The surface this binder covers on an archaeal glycine cleavage system protein H has three parts: an exposed strand near the N-terminus, a short helix with aromatic residues, and the C-terminal helix and tail. Hydrophobic side chains line the middle, and acidic ones flank it.

The target sequence: MASDDDIEFSVAEDRRYTKEHLWLQVIDREEDEDGNVQTSVKVGVSEYVAAVWGEFIRVTLPNLQELEGFDDPSDKPSEKKSSFEGELSAEDILVTLRTSDDVVLVDSPFPCGILELNGEVEDSPDMVNTEAYGDGWLMIVRPHDYDEDHFLSPEEYIEFLAEGL

The starting binder, a 72-residue miniprotein: RIELLRFLLNILKNSNLSNSERFRLILLIAEIAKEELKEMEEEGKEPESEDEKELFAEVYKVLKQVRFKIIQ

Backbone model:
Amino acid sequence: MASDDDIEFSVAEDRRYTKEHLWLQVIDREEDEDGNVQTSVKVGVSEYVAAVWGEFIRVTLPNLQELEGFDDPSDKPSEKKSSFEGELSAEDILVTLRTSDDVVLVDSPFPCGILELNGEVEDSPDMVNTEAYGDGWLMIVRPHDYDEDHFLSPEEYIEFLAEGL
Amino acid sequence: RIELLRFLLNILKNSNLSNSERFRLILLIAEIAKEELKEMEEEGKEPESEDEKELFAEVYKVLKQVRFKIIQ
């Protein structure tokens, strides 16, 4: 019964991964007026993060301000990015995860507009621990330029995790 | 180092640990084993005794308990 002692981690097939253990799931692609593809990406953390650091007891999502429109040099008269809740740059903190002993800061992997934050994980952090690939999602974003080839496939992510052992 | 690995493997084997506790202990074992093997490589050494060979074999067996599965 060697399998009774095994510890198994799941890696969801339908998404891409960062080495910082974010998963990125494309949920929509839409052409804008100029023919550019706008990609909506759901973001969460893999099962592995809670295993490494321990059970998360607090999840803090960005507290964004309405400043995203003024970084762009193009003229946007009264254009409200009404679909965006805020804007992240690549070095901005996407999420803060706290255990009883540690704080884990995970940076955004790209500049993006935030379409939706999952406030339920702030109310119920255990969703990240038990539903990492499901209800434990953190946000939906629209990266300024999404290139999935910059991120790990599920198989590449497993190889990355295995190399860390 | 070697004694610490023996101690930690014994805890893993003989304690009633949750899977979360076991995994974190396995990570610690992996880290210490990697540091020991790196130091041995830098000194041009190999495992010195059958006991050390068995110890590292046990470490490898424990690391194999961690498995990854792709799901839908």

All structures and binding effects here are computed, and none has been tested in an experiment. The binder pairs its C-terminal strand with the target's strand from Ile7 onward and lays its second helix against the target's Tyr48, Ala51 and Val52. Each design makes one edit to the parent sequence, the best binder so far.

We begin with K34Y, in the second helix, which is predicted to worsen binding. Lys34 hydrogen-bonds to the backbone of the target's Gly164 and Leu165 and rests against Leu165, while tyrosine finds no lasting contact. A flexible, positive side chain probably suits the target's chain end better than a rigid ring.

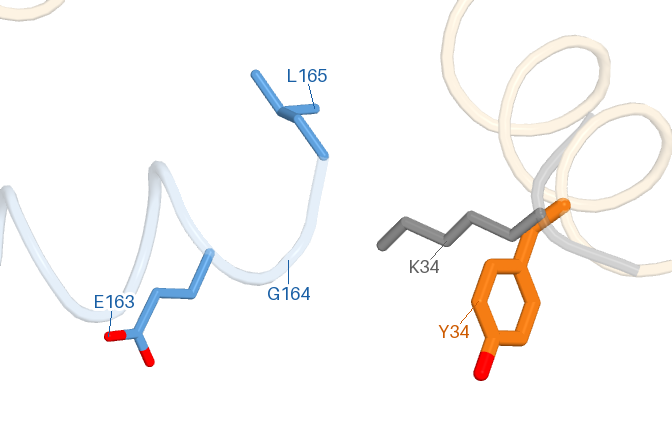
K34Y beside the target's Glu163, Gly164 and Leu165, with the old side chain gray, the new one orange and target residues blue. Here and below, any dashes link polar atoms that lie close in one sampled model; some don't hold up in repeat predictions, and the text doesn't count them.

The affinity of I70E, a strand edit, is estimated to be higher than the parent's. Ile70 touches the target's Glu13, Pro154, Glu155 and Ile158. Glutamate keeps only the Glu13 and Ile158 contacts and brings its charge close to Glu13 and Glu155. Binder Ile71 gains a contact with target Ala12, but several contacts with the target's short helix disappear. These changes do not explain the gain. I70E is carried forward.

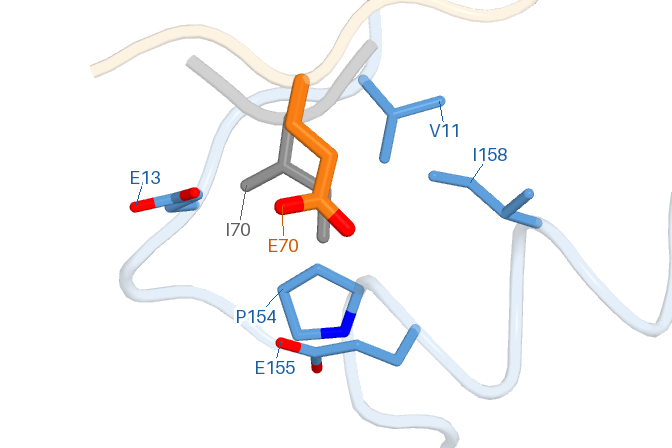
I70E among the target's Glu13, Pro154, Glu155 and Ile158.

With S20M in place, near the start of the second helix, the binder is expected to underperform the parent by far. Ser20 lies against the target's Trp53, whereas methionine touches Ala51. Binder Arg24 also loses Trp53, although binder Leu27 and Phe68 regain contacts with the short helix. The long side chain may force the binder to sit differently.

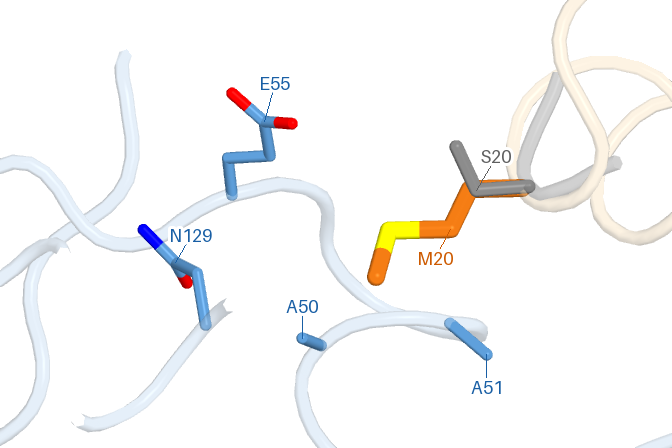
S20M near the target's Ala50 and Ala51, with the old binder laid onto the new pose.

R22V, in the same helix, is predicted to be a much weaker binder. Arg22 hydrogen-bonds to the backbone of the target's Asp5 and lies against Asp5 and Ile7. The variant has no reliable bound arrangement to inspect, but valine cannot make that side-chain bond and offers the acidic N-terminus no positive charge.

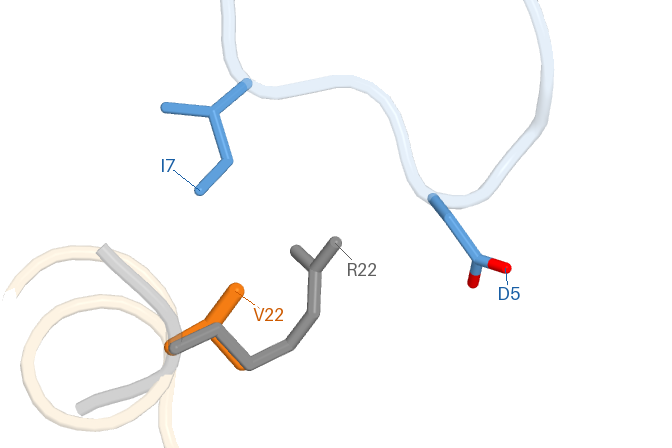
R22V by the target's Asp5 and Ile7, with the variant laid onto the parent's pose.

The S20V variant is expected to lose much of its affinity. Valine trades serine's contact with the target's Trp53 for one with Gly54. Like methionine, it is more hydrophobic than serine yet misses Trp53, which suggests that fit matters more here than added hydrophobic surface.

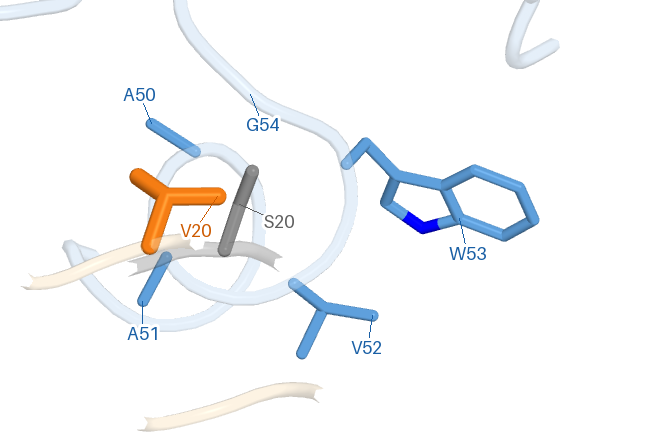
S20V beside the target's Trp53 and Gly54.

For S20P, the prediction is that binding improves. Proline keeps the target's Trp53 and adds Gly54, while binder Gln72 regains a hydrogen bond to target Glu13. Proline is well tolerated in a helix's first turn, and its compact ring may succeed by holding the Trp53 contact that methionine and valine lose. S20P joins I70E in the parent sequence.

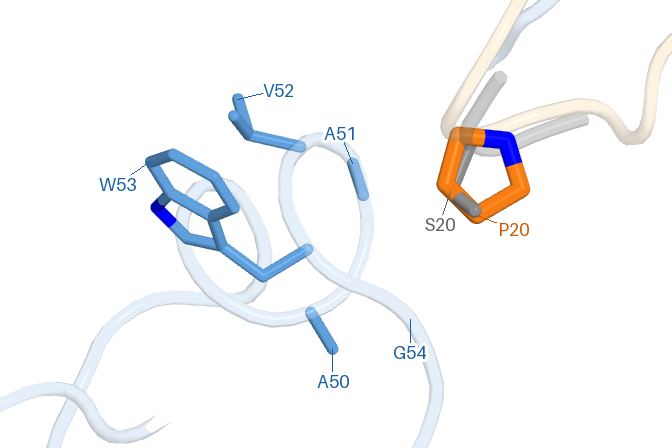
S20P beside the target's Val52, Trp53 and Gly54.

In the strand, K69P has an estimated affinity far below the parent's. The backbone of Lys69 hydrogen-bonds to the target's Phe9 and Val11. Proline touches both, along with Ser10 and Ile158, but has no amide hydrogen to donate. Those bonds vanish, as does the one from binder Arg67 to Phe9. Extra packing apparently cannot replace strand pairing.

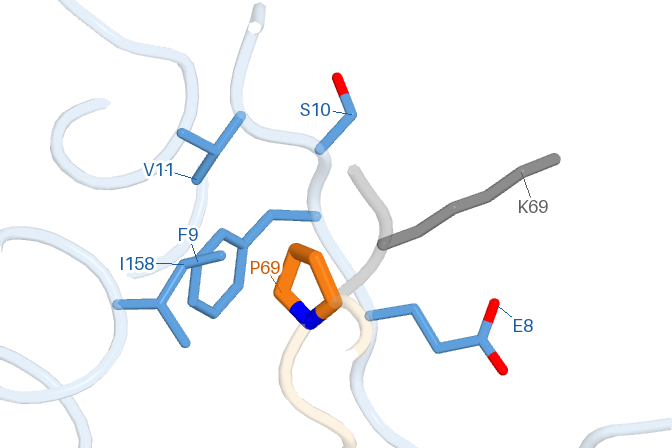
K69P against the target's Phe9, Ser10, Val11 and Ile158.

With K69D, the binder is predicted to fall far short of the parent. No dependable complex emerges, although aspartate could in principle make lysine's backbone bonds to the target's Phe9 and Val11. Like proline, it is a poor strand former, and it would also put negative charge near the target's Glu8.

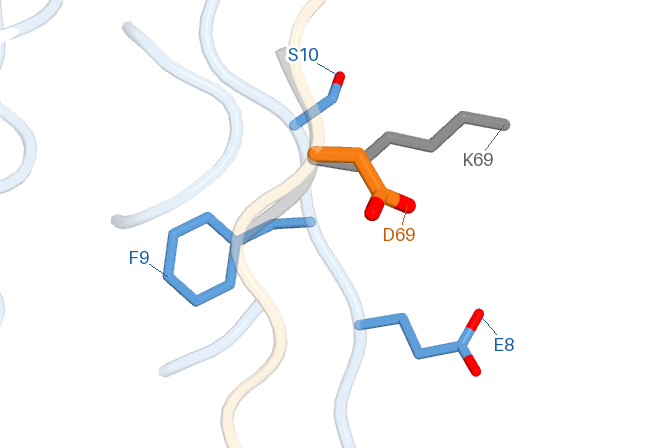
K69D near the target's Glu8, Phe9 and Ser10.

L27V, in the second helix, is computed to be a far weaker binder. Leu27 only grazes the target's Tyr48, Val52, Gly164 and Leu165, and the variant's placement is uncertain. Such light contacts explain little, though valine is shorter and less comfortable in a helix.

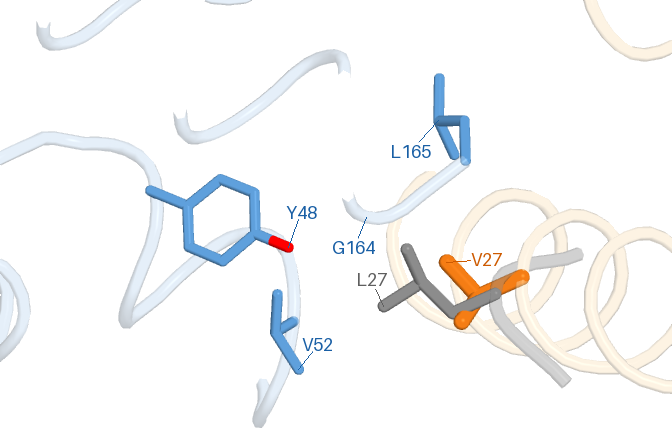
L27V facing the target's Tyr48, Val52, Gly164 and Leu165.

Next door, I26L is expected to cost a great deal of affinity. Ile26 just brushes the target's Ile7 and Leu165, and the leucine variant cannot be placed with confidence. The contacts do not account for so large an effect from moving one methyl branch.

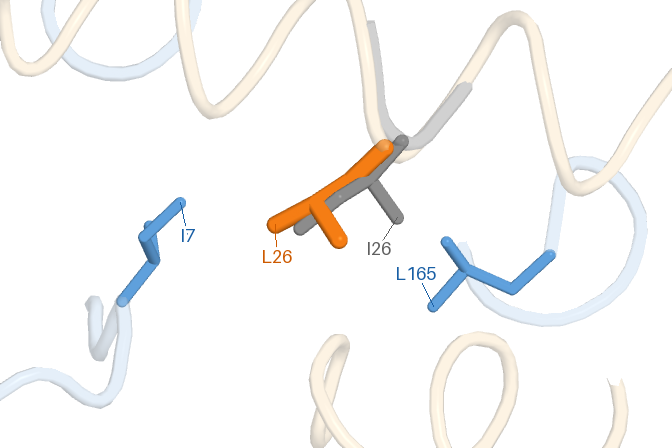
I26L near the target's Ile7 and Leu165, with the variant laid onto the parent's pose.

With I71P, at the end of the strand, predicted binding worsens. Ile71 touches the target's Ser10 and Ala12 and pairs through its backbone with Val11 and Glu13. Proline touches Val11 and Ala12 but makes neither bond, and binder Lys69 loses its bond to Val11. The penalty is smaller than for K69P, perhaps because fraying an end costs less than breaking the middle.

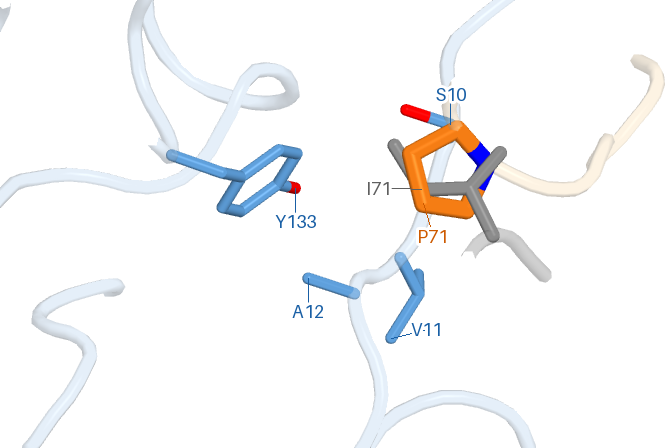
I71P alongside the target's Ser10, Val11 and Ala12.

The estimated affinity of L63Y, in the third helix, is much lower than the parent's. Leu63 rests against the target's terminal Leu165, while the tyrosine variant yields no trustworthy complex. A large ring with a polar tip may not fit this aliphatic contact.

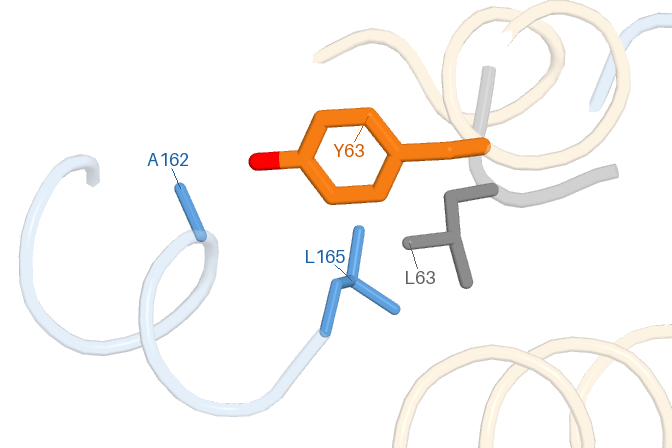
L63Y near the target's Ala162 and Leu165.

With E70D in the strand, the binder is expected to underperform the parent. Glu70 reaches the target's Ile158, but the shorter aspartate touches only Glu13, still beside a like charge. Binder Pro20 also loses target Trp53, and binder Gln72 its bond to Glu13. Isoleucine and glutamate both reach Ile158, so length may matter, and negative charge alone seems insufficient.

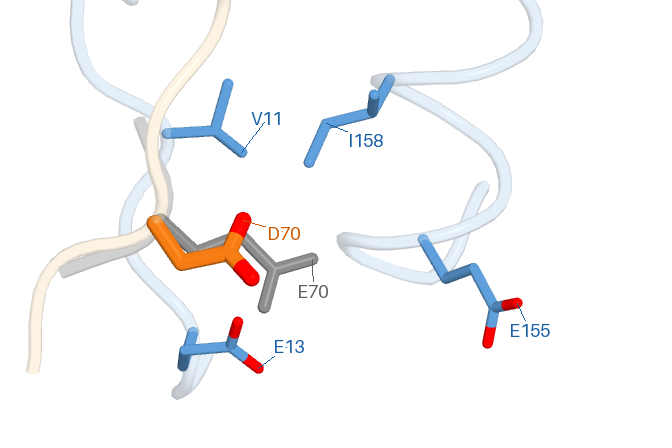
E70D among the target's Glu13, Glu155 and Ile158.

R24Y, in the second helix, is predicted to bind far more weakly. In this parent, Arg24 hydrogen-bonds to the backbone of the target's Val52 and lies against Val52 and Trp53. The variant's binding mode is unresolved. Tyrosine probably cannot reproduce arginine's flexible reach to the backbone.

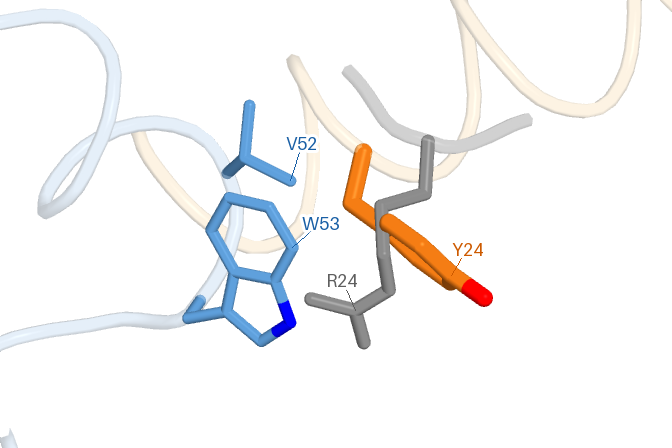
R24Y beside the target's Val52 and Trp53.

The neighboring edit F23N is expected to bring a steep loss of affinity. Phe23 nestles among the target's Ile7, Phe9, Tyr48, Ala51 and Val52, and with asparagine no convincing complex forms. A small polar amide would leave this hydrophobic pocket poorly filled.

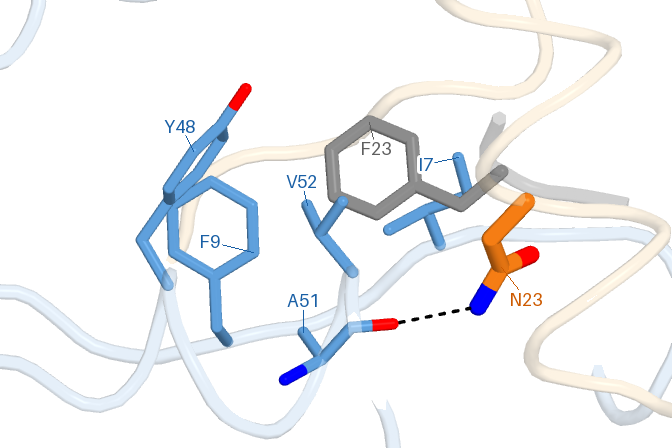
F23N amid the target's Ile7, Phe9, Tyr48, Ala51 and Val52.

For F68I, in the strand, predicted binding improves. Phe68 touches the target's Phe9, Ile158, Leu161, Ala162 and Leu165, and isoleucine keeps the first three. Fewer contacts need not mean a poorer fit: isoleucine is still hydrophobic, and its branched shape may steady the strand. F68I enters the parent sequence.

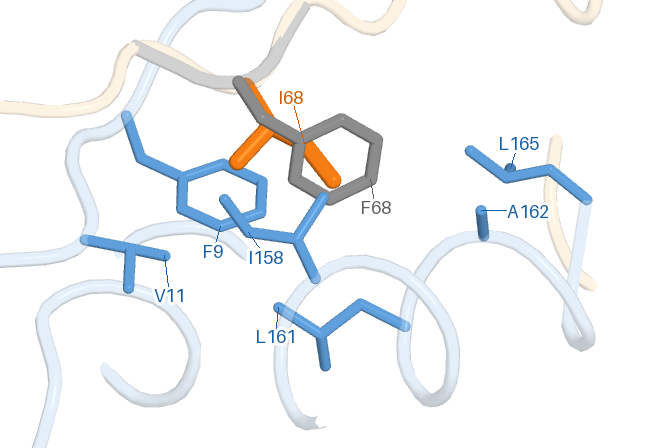
F68I facing the target's Phe9, Ile158, Leu161, Ala162 and Leu165.

The affinity of N19Q, at the start of the second helix, is estimated to be close to the parent's. Asn19 touches the target's Ile7, while the longer glutamine hydrogen-bonds to the backbone of Asp4. Binder Arg22 loses target Ile7, and binder Leu63 loses target Leu165. Gains and losses seem to cancel, and Asn19 stays.

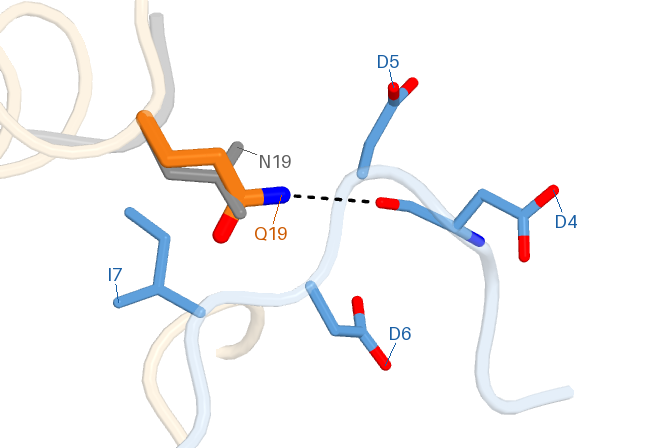
N19Q near the target's Asp4, Asp5, Asp6 and Ile7.

With L27F in the second helix, the binder is predicted to do far worse than the parent. Where leucine makes only glancing contact, phenylalanine presses against the target's Tyr48, Gly164 and Leu165. Since the smaller valine also fares badly, this space may call for leucine's particular size and shape.

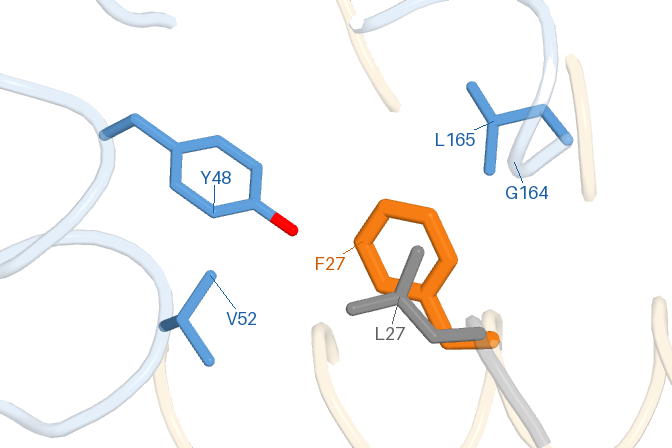
L27F among the target's Tyr48, Val52, Gly164 and Leu165.

The best design overall carries S20P, F68I and I70E, and its predicted binding is far better than the starting binder's, with a confidently modeled interface.

Its sequence: RIELLRFLLNILKNSNLSNPERFRLILLIAEIAKEELKEMEEEGKEPESEDEKELFAEVYKVLKQVRIKEIQ

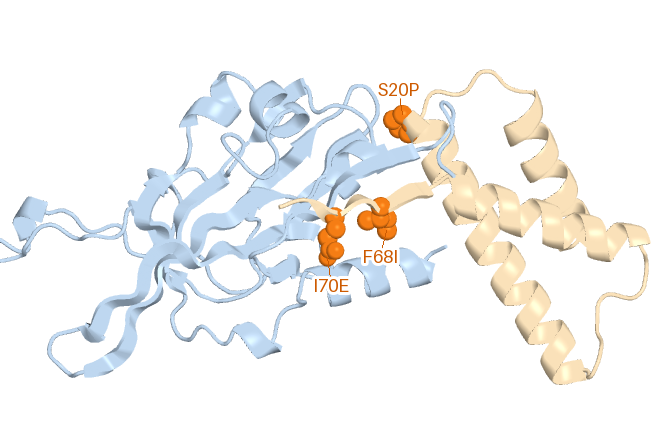
The final complex, with the target pale blue, the binder pale orange and the side chains that differ from the start as orange spheres.

The predictions favor a binder that pairs an unbroken strand with the target, through the backbones of binder residues 65, 67, 69 and 71. Along it they favor lysine at 69, isoleucine over phenylalanine at 68, and glutamate at 70, although that last preference remains poorly explained. On the binder's helices, they favor Phe23 in the hydrophobic pocket, a compact Pro20 against the target's Trp53, and long, positive side chains at 22, 24 and 34 that reach the target's backbone. Position 19 accepts either asparagine or glutamine.

They disfavor proline at the pairing positions 69 and 71, aspartate at 69 or 70, methionine or valine at 20, and aromatic replacements at 24, 27, 34 or 63. Binder Ile26, Leu27 and Leu63 are best preserved, since even residues that touch the target lightly can matter greatly to predicted binding.